# Reading an antibody interface with a bacterial nucleoside diphosphate kinase regulator

Target, the nucleoside diphosphate kinase regulator: MIKQNVPKEILITEANLKRLEGIIQYAPISNEHQKDNLERLSEDLERATVVDSKDIPPDVVTINSTLQIRDLDSGEEMMFTVVLPSNADVSQGRISLLAPVGSAVVGYRSGDVVEWCVPAGLKRLKIERVLYQPEAAGDLDE

Starting antibody Fv: VH: QVQLVQSGAEVRKPGASVKVSCKASGDTFTNYLISWVRQAPGQGLEWMGGIILSIGRANYAQAFQGRVTITANESTSTAYMELSSLRSEDTAIYYCAREAGSILSDMYWGAGTLVTVSS VL: DIQMTQSPSTLSASIGDRVTITCRASEGDVEYLAWYQQKPGKAPKLLIYKASNLKSGAPSRFSGSGSGTDFTLTISSLQPDDFATYYCQQQYHVYETFGGGTKLEIK

Computed backbone of the complex, before any changes:
């Protein structure tokens, strides 16, 4: 019997969930791909397993985590920190949670493959490693 | 080619602190992970912690939590490791190591800094 | 922290021997595992990254294999320059822990 595919369940802290719900509620939508990506994030949050900050695994992408990804189509790798929109600075590797790649990775873990929408279609990326996570480091003041 | 230049050897008494520096040279990328690794005489390699240079945030091995502080100065591409409440068991060579964001074959090590703790 | 168990701690072998060294992670599906060679008085030198990729310039007699929690470094035909201490390191998680090391000695 073939089982229906179920979207992967993400992990999130109570603090991150509250922040993300607030940010998504007021996010400006300027195009269809941005709308699709934010809708996918909202669906992920609705299905998320909520954990206390002390219990979140260190390989989960949380707000202000630094991670390395690989684009599975091009093979290109990059390292960035996923941040609140107000702290974004692409030249310093700080990518907004509302940006396409930022919205695609939050709540997922090292080894996960995620997808997001761009004008050229769906892009696939692999989360290679989480190099810094505030919760693991005890840096919870954001 | 990237080089990691570490500060010179240190001698300290038990109960003191020591701070070792590690300057990365040879490129201008700010998305580096700098790790600190120590090796006591006749012993293995022990990862102490690491810092993302561009954000100045560090992770620590559980064994060193509370005693080690890793910091960075992004403008000088320099990482620092400070170990407090020194004991004779902390006598070791302290290495820094750097990996870049697309990393794995681009691991670079400093020459090490000997820290001697004796009364 | 992920614990890395490396064995054996000491290995005696002769030139020309095939040598294997193992490393086990306490948990996880570790993909990012490095192998280092270290000679006395020197910093560690990367041999293998991402479990099975040989570092450019490293001798082809070195190979890495394994996945999940179990990993192996193999030297196909031991040479005089290979007598050293070898370490594995997991680089998968936030914490980048080392194995205890394997000292490879001449028999």
């Amino acid at each position: 019997m073939i089982k229906q595919n179920v979207p992967k369940e993400i992990l999130i802290t109570e603090a991150n969930l509250k922040r993300l719900e607030g940010i998504i509620q007021y996010a400006p939508i300027s195009n269809e791909h941005q709308k699709d990506n934010l809708e996918r994030l909202s669906e992920d949050l609705e299905r998320a397993t909520v954990v206390d900050s002390k219990d979140i695994p260190p390989d989960v992408v949380t707000i202000n985590s630094t991670l390395q990804i690989r684009d599975l189509d091009s093979g290109e790798e990059m390292m960035f920190t996923v941040v609140l929109p107000s702290n974004a600075d692409v030249s310093q590797g700080r990518i907004s949670l509302l940006a396409p790649v930022g919205s695609a990775v939050v709540g997922y873990r090292s080894g996960d493959v995620v997808e997001w929408c761009v004008p050229a279609g769906l892009k696939r990326l692999k989360i290679e490693r989480v190099l810094y996570q505030p919760e693991a480091a005890g840096d919870l003041d954001e | 080619q990237v080089q990691l230049v570490q500060s010179g050897a240190e001698v300290r008494k038990p109960g003191a602190s020591v701070k070792v520096s590690c300057k990365a040279s040879g490129d201008t990328f700010t998305n580096y992970l700098i790790s600190w690794v120590r090796q006591a005489p006749g012993q293995g390699l022990e990862w102490m912690g690491g810092i993302i240079l561009s954000i100045g945030r560090a992770n620590y091995a559980q064994a060193f939590q509370g005693r080690v502080t890793i910091t960075a100065n992004e403008s000088t591409s320099t990482a620092y490791m400070e170990l407090s409440s020194l004991r004779s068991e902390d006598t070791a060579i302290y290495y820094c190591a750097r990996e870049a964001g697309s990393i794995l074959s681009d691991m670079y090590w400093g020459a090490g800094t000997l820290v001697t703790v004796s009364s | 922290d992920i614990q890395m168990t490396q064995s054996p701690s000491t290995l005696s072998a002769s030139i020309g021997d095939r040598v294997t060294i193992t490393c086990r992670a306490s948990e996880g599906d570790v993909e990012y595992l490095a192998w280092y060679q270290q000679k006395p008085g020197k910093a560690p030198k990367l041999l293998i990254y991402k479990a099975s990729n040989l570092k450019s310039g490293a001798p082809s007699r070195f190979s890495g294999s394994g996945s999940g929690t179990d990993f192996t470094l193999t030297i196909s035909s031991l040479q005089p320059d290979d007598f050293a201490t070898y370490y594995c390191q997991q680089q998968y998680h936030v914490y980048e822990t080392f194995g205890g090391g394997t000292k490879l000695e001449i028999k």

The site spans target strands carrying T66, M79 and K126 through Y132, plus nearby loops and a short helix. In the starting design, heavy E99 and light E96 form salt bridges with target R129, while both chains rest against target Y132.

Antibody residues are always marked heavy or light, and are numbered sequentially along each chain, not by an antibody scheme. None of these antibodies has been made or tested, so structures and outcomes alike are predictions.

## 1. Light V94->F

What does phenylalanine do in place of this CDR-L3 valine?

Result: The replacement is predicted to be very harmful, and the starting design stays. Valine nestles against target P58, V130 and Y132, whereas the variant has no reliably modelled binding position. The ring may be too large for that space.

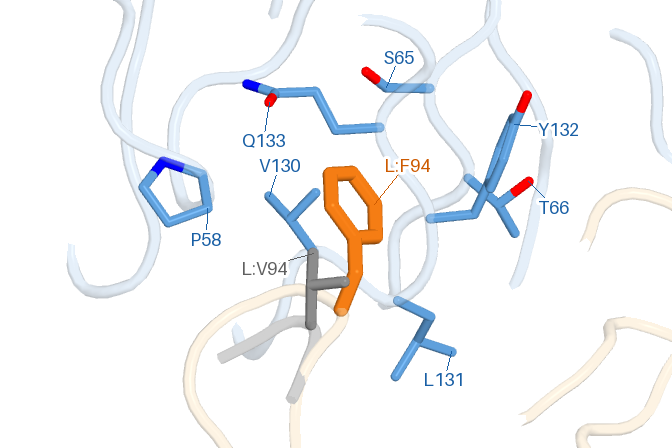
Light V94->F, overlaid on the earlier design's pose near target P58, V130 and Y132, with the old side chain gray, the new one orange and target residues blue. Throughout, dashed lines are the polar contacts of just the one model drawn; the text counts only contacts that most of the models share.

## 2. Light V94->P

How does proline fare at the same position?

Result: Proline is predicted to be helpful, and this variant becomes the best design so far. It keeps the contact with target P58 but gives up those with V130 and Y132, so added packing cannot explain the gain. Its ring restricts the backbone and may hold the loop in a suitable shape.

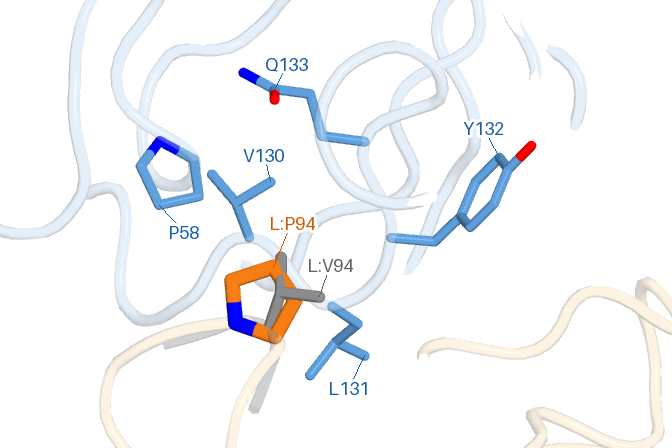
Light V94->P beside target P58, V130 and Y132.

## 3. Heavy I55->H

What follows when a hydrophobic CDR-H2 residue becomes a polar ring?

Result: Histidine is predicted to be tolerated, with no clear change, and is not carried forward. Isoleucine lies against target T66 and Y132. Histidine keeps the latter contact and hydrogen-bonds to target T66, while heavy I103 gains contacts with target Q68 and E77. These additions bring no evident net benefit.

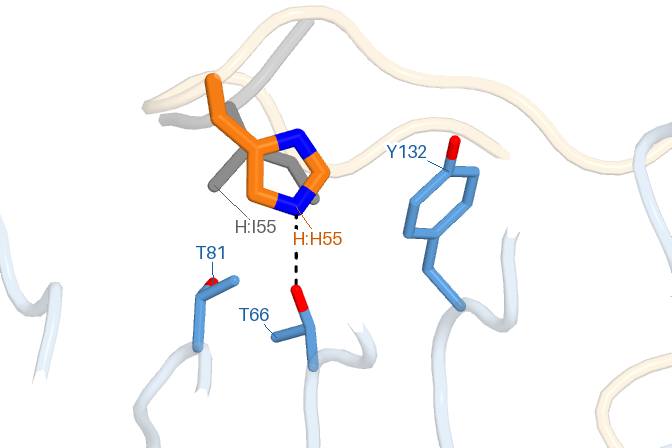
Heavy I55->H with target T66, T81 and Y132.

## 4. Heavy R57->H

Can histidine stand in for arginine in CDR-H2?

Result: This variant is predicted to be severely damaging, so arginine stays. Arginine lies against target Y132, but with histidine the complex cannot be modelled with confidence. The shorter, mostly neutral side chain may lack the necessary reach or charge.

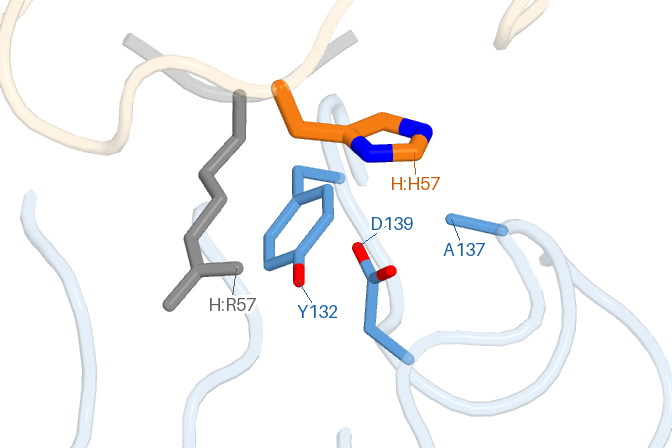
Heavy R57->H near target Y132, A137 and D139.

## 5. Light Y95->F

Does the hydroxyl of this CDR-L3 tyrosine matter?

Result: Removing it is predicted to be harmless but no improvement, and tyrosine is retained. Both rings contact target P58 and A136. The hydrogen bond to the target A136 backbone disappears, and light Y92 picks up target D59. That hydrogen bond therefore looks dispensable.

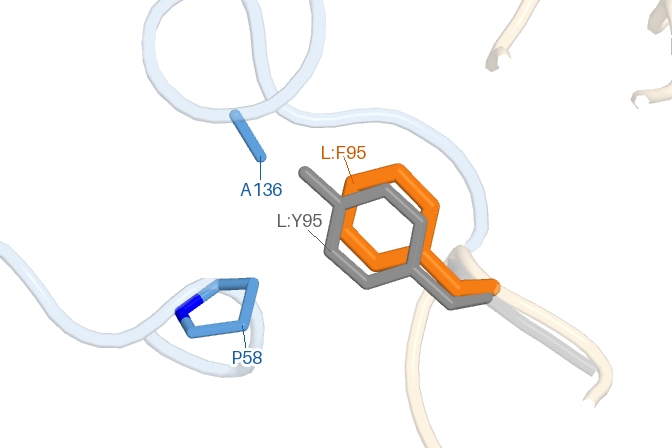
Light Y95->F with target P58 and A136.

## 6. Heavy A100->Y

What happens when a small CDR-H3 residue becomes aromatic?

Result: Tyrosine is predicted to be highly damaging and is dropped. Alanine has no persistent target contact here, and tyrosine only grazes target M79 and R129. Light K50 gains a salt bridge to target E128, but light Y92 loses its hydrogen bond to the target S110 backbone. The bulk may disturb neighboring loops while offering little in return.

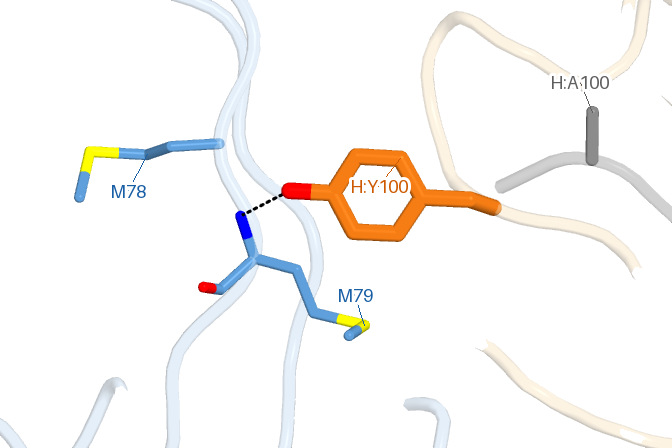
Heavy A100->Y near target M78 and M79.

## 7. Heavy N59->E

How does an acid compare with this CDR-H2 amide?

Result: Glutamate is predicted to be very harmful, leaving the best design so far unchanged. Asparagine hydrogen-bonds to the target L131 backbone and touches target Y132; the variant yields no trustworthy arrangement. Glutamate is longer, negative and unable to donate a side-chain hydrogen bond, and any of these could be responsible.

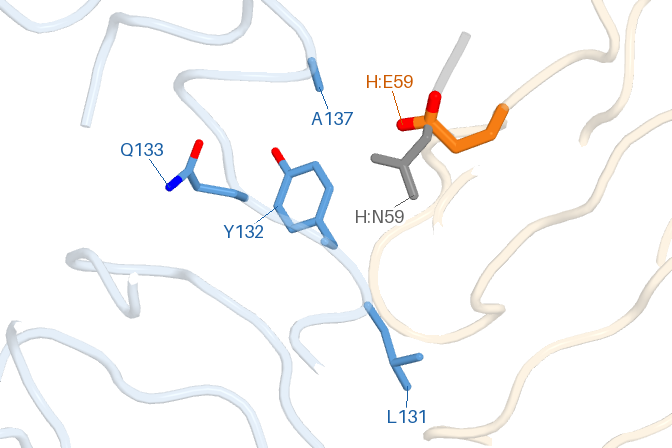
Heavy N59->E beside target L131, Y132 and Q133.

## 8. Light E31->Y

What comes of trading a CDR-L1 charge for an aromatic ring?

Result: The trade is predicted to be strongly damaging, so glutamate remains. It forms a salt bridge with target K126, although it also sits near the negative target E128. The variant's placement is too uncertain to read contacts from, but losing the bridge or adding bulk may outweigh any relief from repulsion.

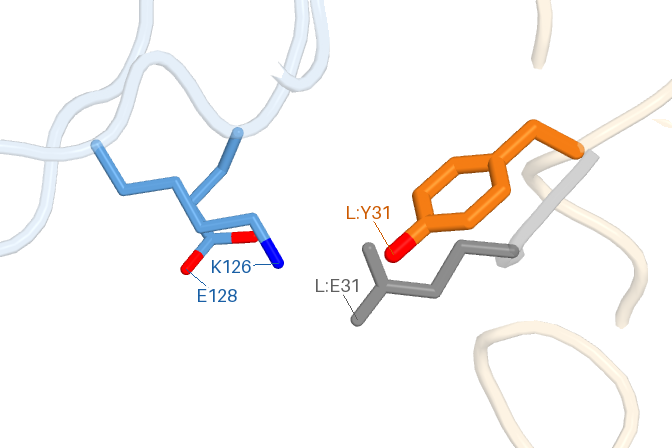
Light E31->Y with target K126 and E128.

## 9. Light Y32->G

And if the next CDR-L1 residue loses its side chain?

Result: Glycine is predicted to be severely harmful and is not kept. Tyrosine hydrogen-bonds to target E128 and leans on both E128 and R129. No dependable complex emerges without it, plausibly because glycine removes that surface and loosens the loop.

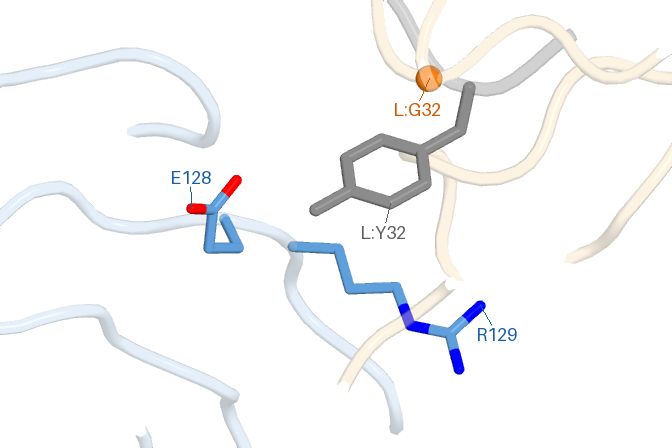
Light Y32->G beside target E128 and R129.

## 10. Heavy R57->T

How does a small, branched, polar residue serve at this CDR-H2 position?

Result: Threonine is predicted to be very damaging, and arginine again stays. Where arginine meets target Y132, the variant gives no convincing interface to compare. With histidine also faring badly, length or positive charge probably matters. Arginine's salt bridge to target D139 appears in only some models, including the starting one, so it is an uncertain explanation.

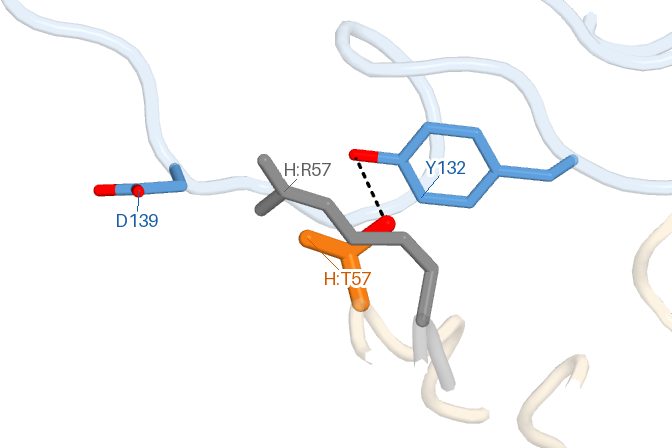
Heavy R57->T near target Y132 and D139.

## 11. Light H93->G

What does removing this CDR-L3 side chain do?

Result: The replacement is predicted to be advantageous and joins light P94 in the best design so far. Histidine touches target D59, whereas glycine hydrogen-bonds through its backbone to target R129. Light Q91 gains packing with target R129, light Y92 with target P58, and light Y32 bonds to the target E128 backbone. Light E31 also loses its closeness to that acid.

In exchange, heavy N59 loses its bond to target L131, and light Y32 its packing with target R129. Glycine's backbone freedom may let the loop settle into a better overall fit.

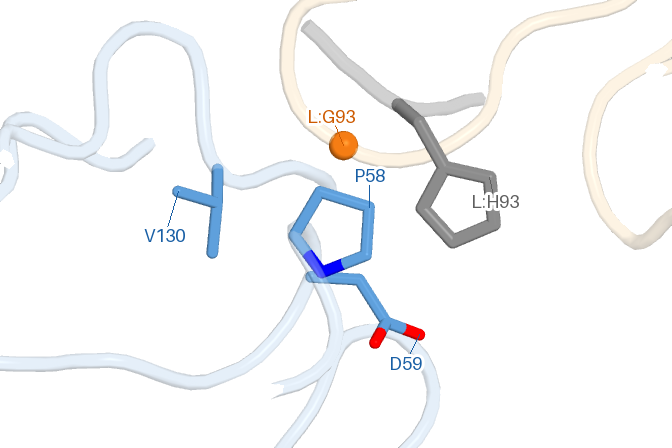
Light H93->G with target P58, D59 and V130.

## 12. Light Q91->Y

Does tyrosine suit this nearby CDR-L3 position?

Result: It is predicted to be harmful, so glutamine stays. Both residues rest against target R129, and tyrosine adds a backbone hydrogen bond to it. However, the bond from light G93 to target R129 disappears, along with light Y92's contact with target P58 and heavy R57's salt bridge to target D139. Some earlier contacts return, suggesting that the ring partly undoes the previous rearrangement.

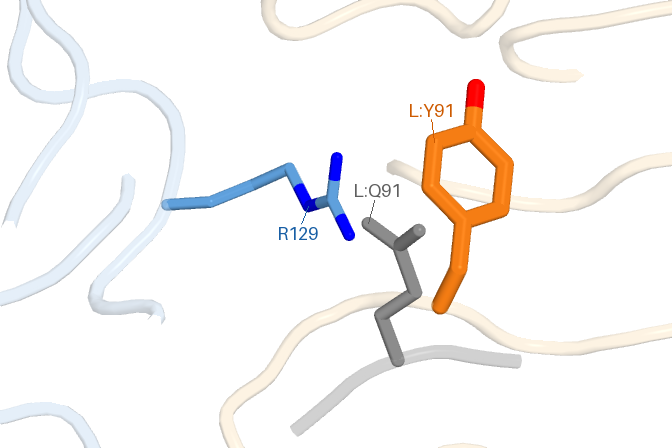
Light Q91->Y beside target R129.

## 13. Heavy I52->Y

What is the effect of enlarging this CDR-H2 residue?

Result: The larger side chain is predicted to be damaging and is set aside. Isoleucine contacts target T66 and L131, and tyrosine also reaches target M79. Yet heavy N31 loses its own packing with that methionine, and light P94 loses a backbone hydrogen bond to target R129. The ring seems to gain contact at the expense of other residues.

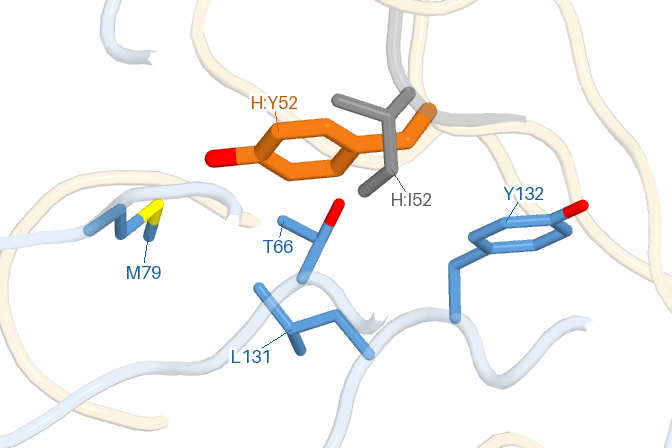
Heavy I52->Y among target T66, M79 and L131.

## 14. Heavy I52->V

What is the effect of shrinking the same residue?

Result: Valine is predicted to be helpful and is carried forward. Though smaller than isoleucine, it keeps target T66 and L131 and adds M79. Heavy A100 now meets target L131, while heavy L104 touches target Q68 and hydrogen-bonds through its backbone to target E77. Since tyrosine also reaches target M79, a likelier explanation is that less bulk lets CDR-H3 sit closer.

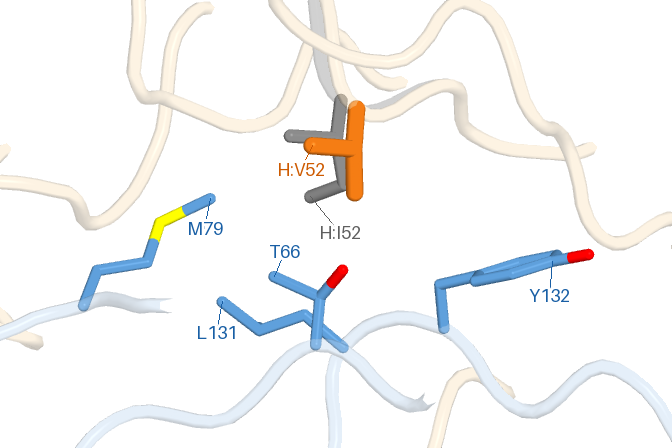
Heavy I52->V among target T66, M79 and L131.

## What this target wants from a binder

The best design overall carries light V94->P / light H93->G / heavy I52->V, a combination predicted to be highly advantageous over the start.

Final design: VH: QVQLVQSGAEVRKPGASVKVSCKASGDTFTNYLISWVRQAPGQGLEWMGGIVLSIGRANYAQAFQGRVTITANESTSTAYMELSSLRSEDTAIYYCAREAGSILSDMYWGAGTLVTVSS VL: DIQMTQSPSTLSASIGDRVTITCRASEGDVEYLAWYQQKPGKAPKLLIYKASNLKSGAPSRFSGSGSGTDFTLTISSLQPDDFATYYCQQQYGPYETFGGGTKLEIK

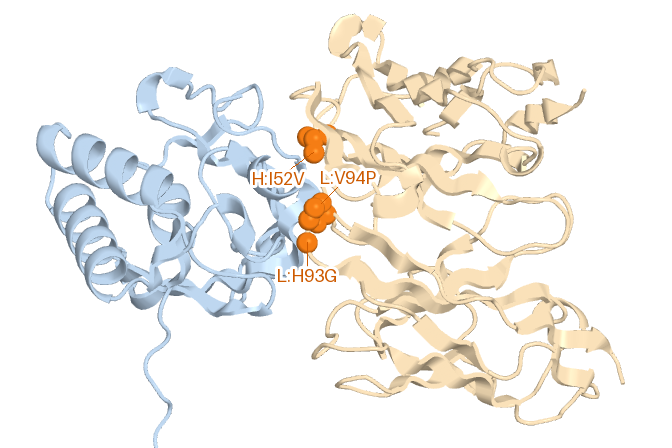
The whole final complex, with the target pale blue, the antibody pale orange and side chains that differ from the start as orange spheres.

The predictions favor a binder that surrounds target R129, using the acids heavy E99 and light E96 (neither varied here) and the backbone of light G93 and P94. On one flank, they favor glutamate at light 31 facing target K126 and tyrosine at light 32 against target E128. On the other, they favor a long, positive arginine at heavy 57 and a neutral asparagine at heavy 59 beside target Y132, with a compact hydrophobic residue at heavy 52 over target T66, M79 and L131.

There is predicted latitude for histidine at heavy 55 and phenylalanine at light 95. The predictions disfavor new aromatic bulk at light 91, light 94, heavy 52 and heavy 100, as well as the replacements tried at light 31, light 32, heavy 57 and heavy 59. On this surface, the predicted gains come from compact residues that appear to help the existing loops fit.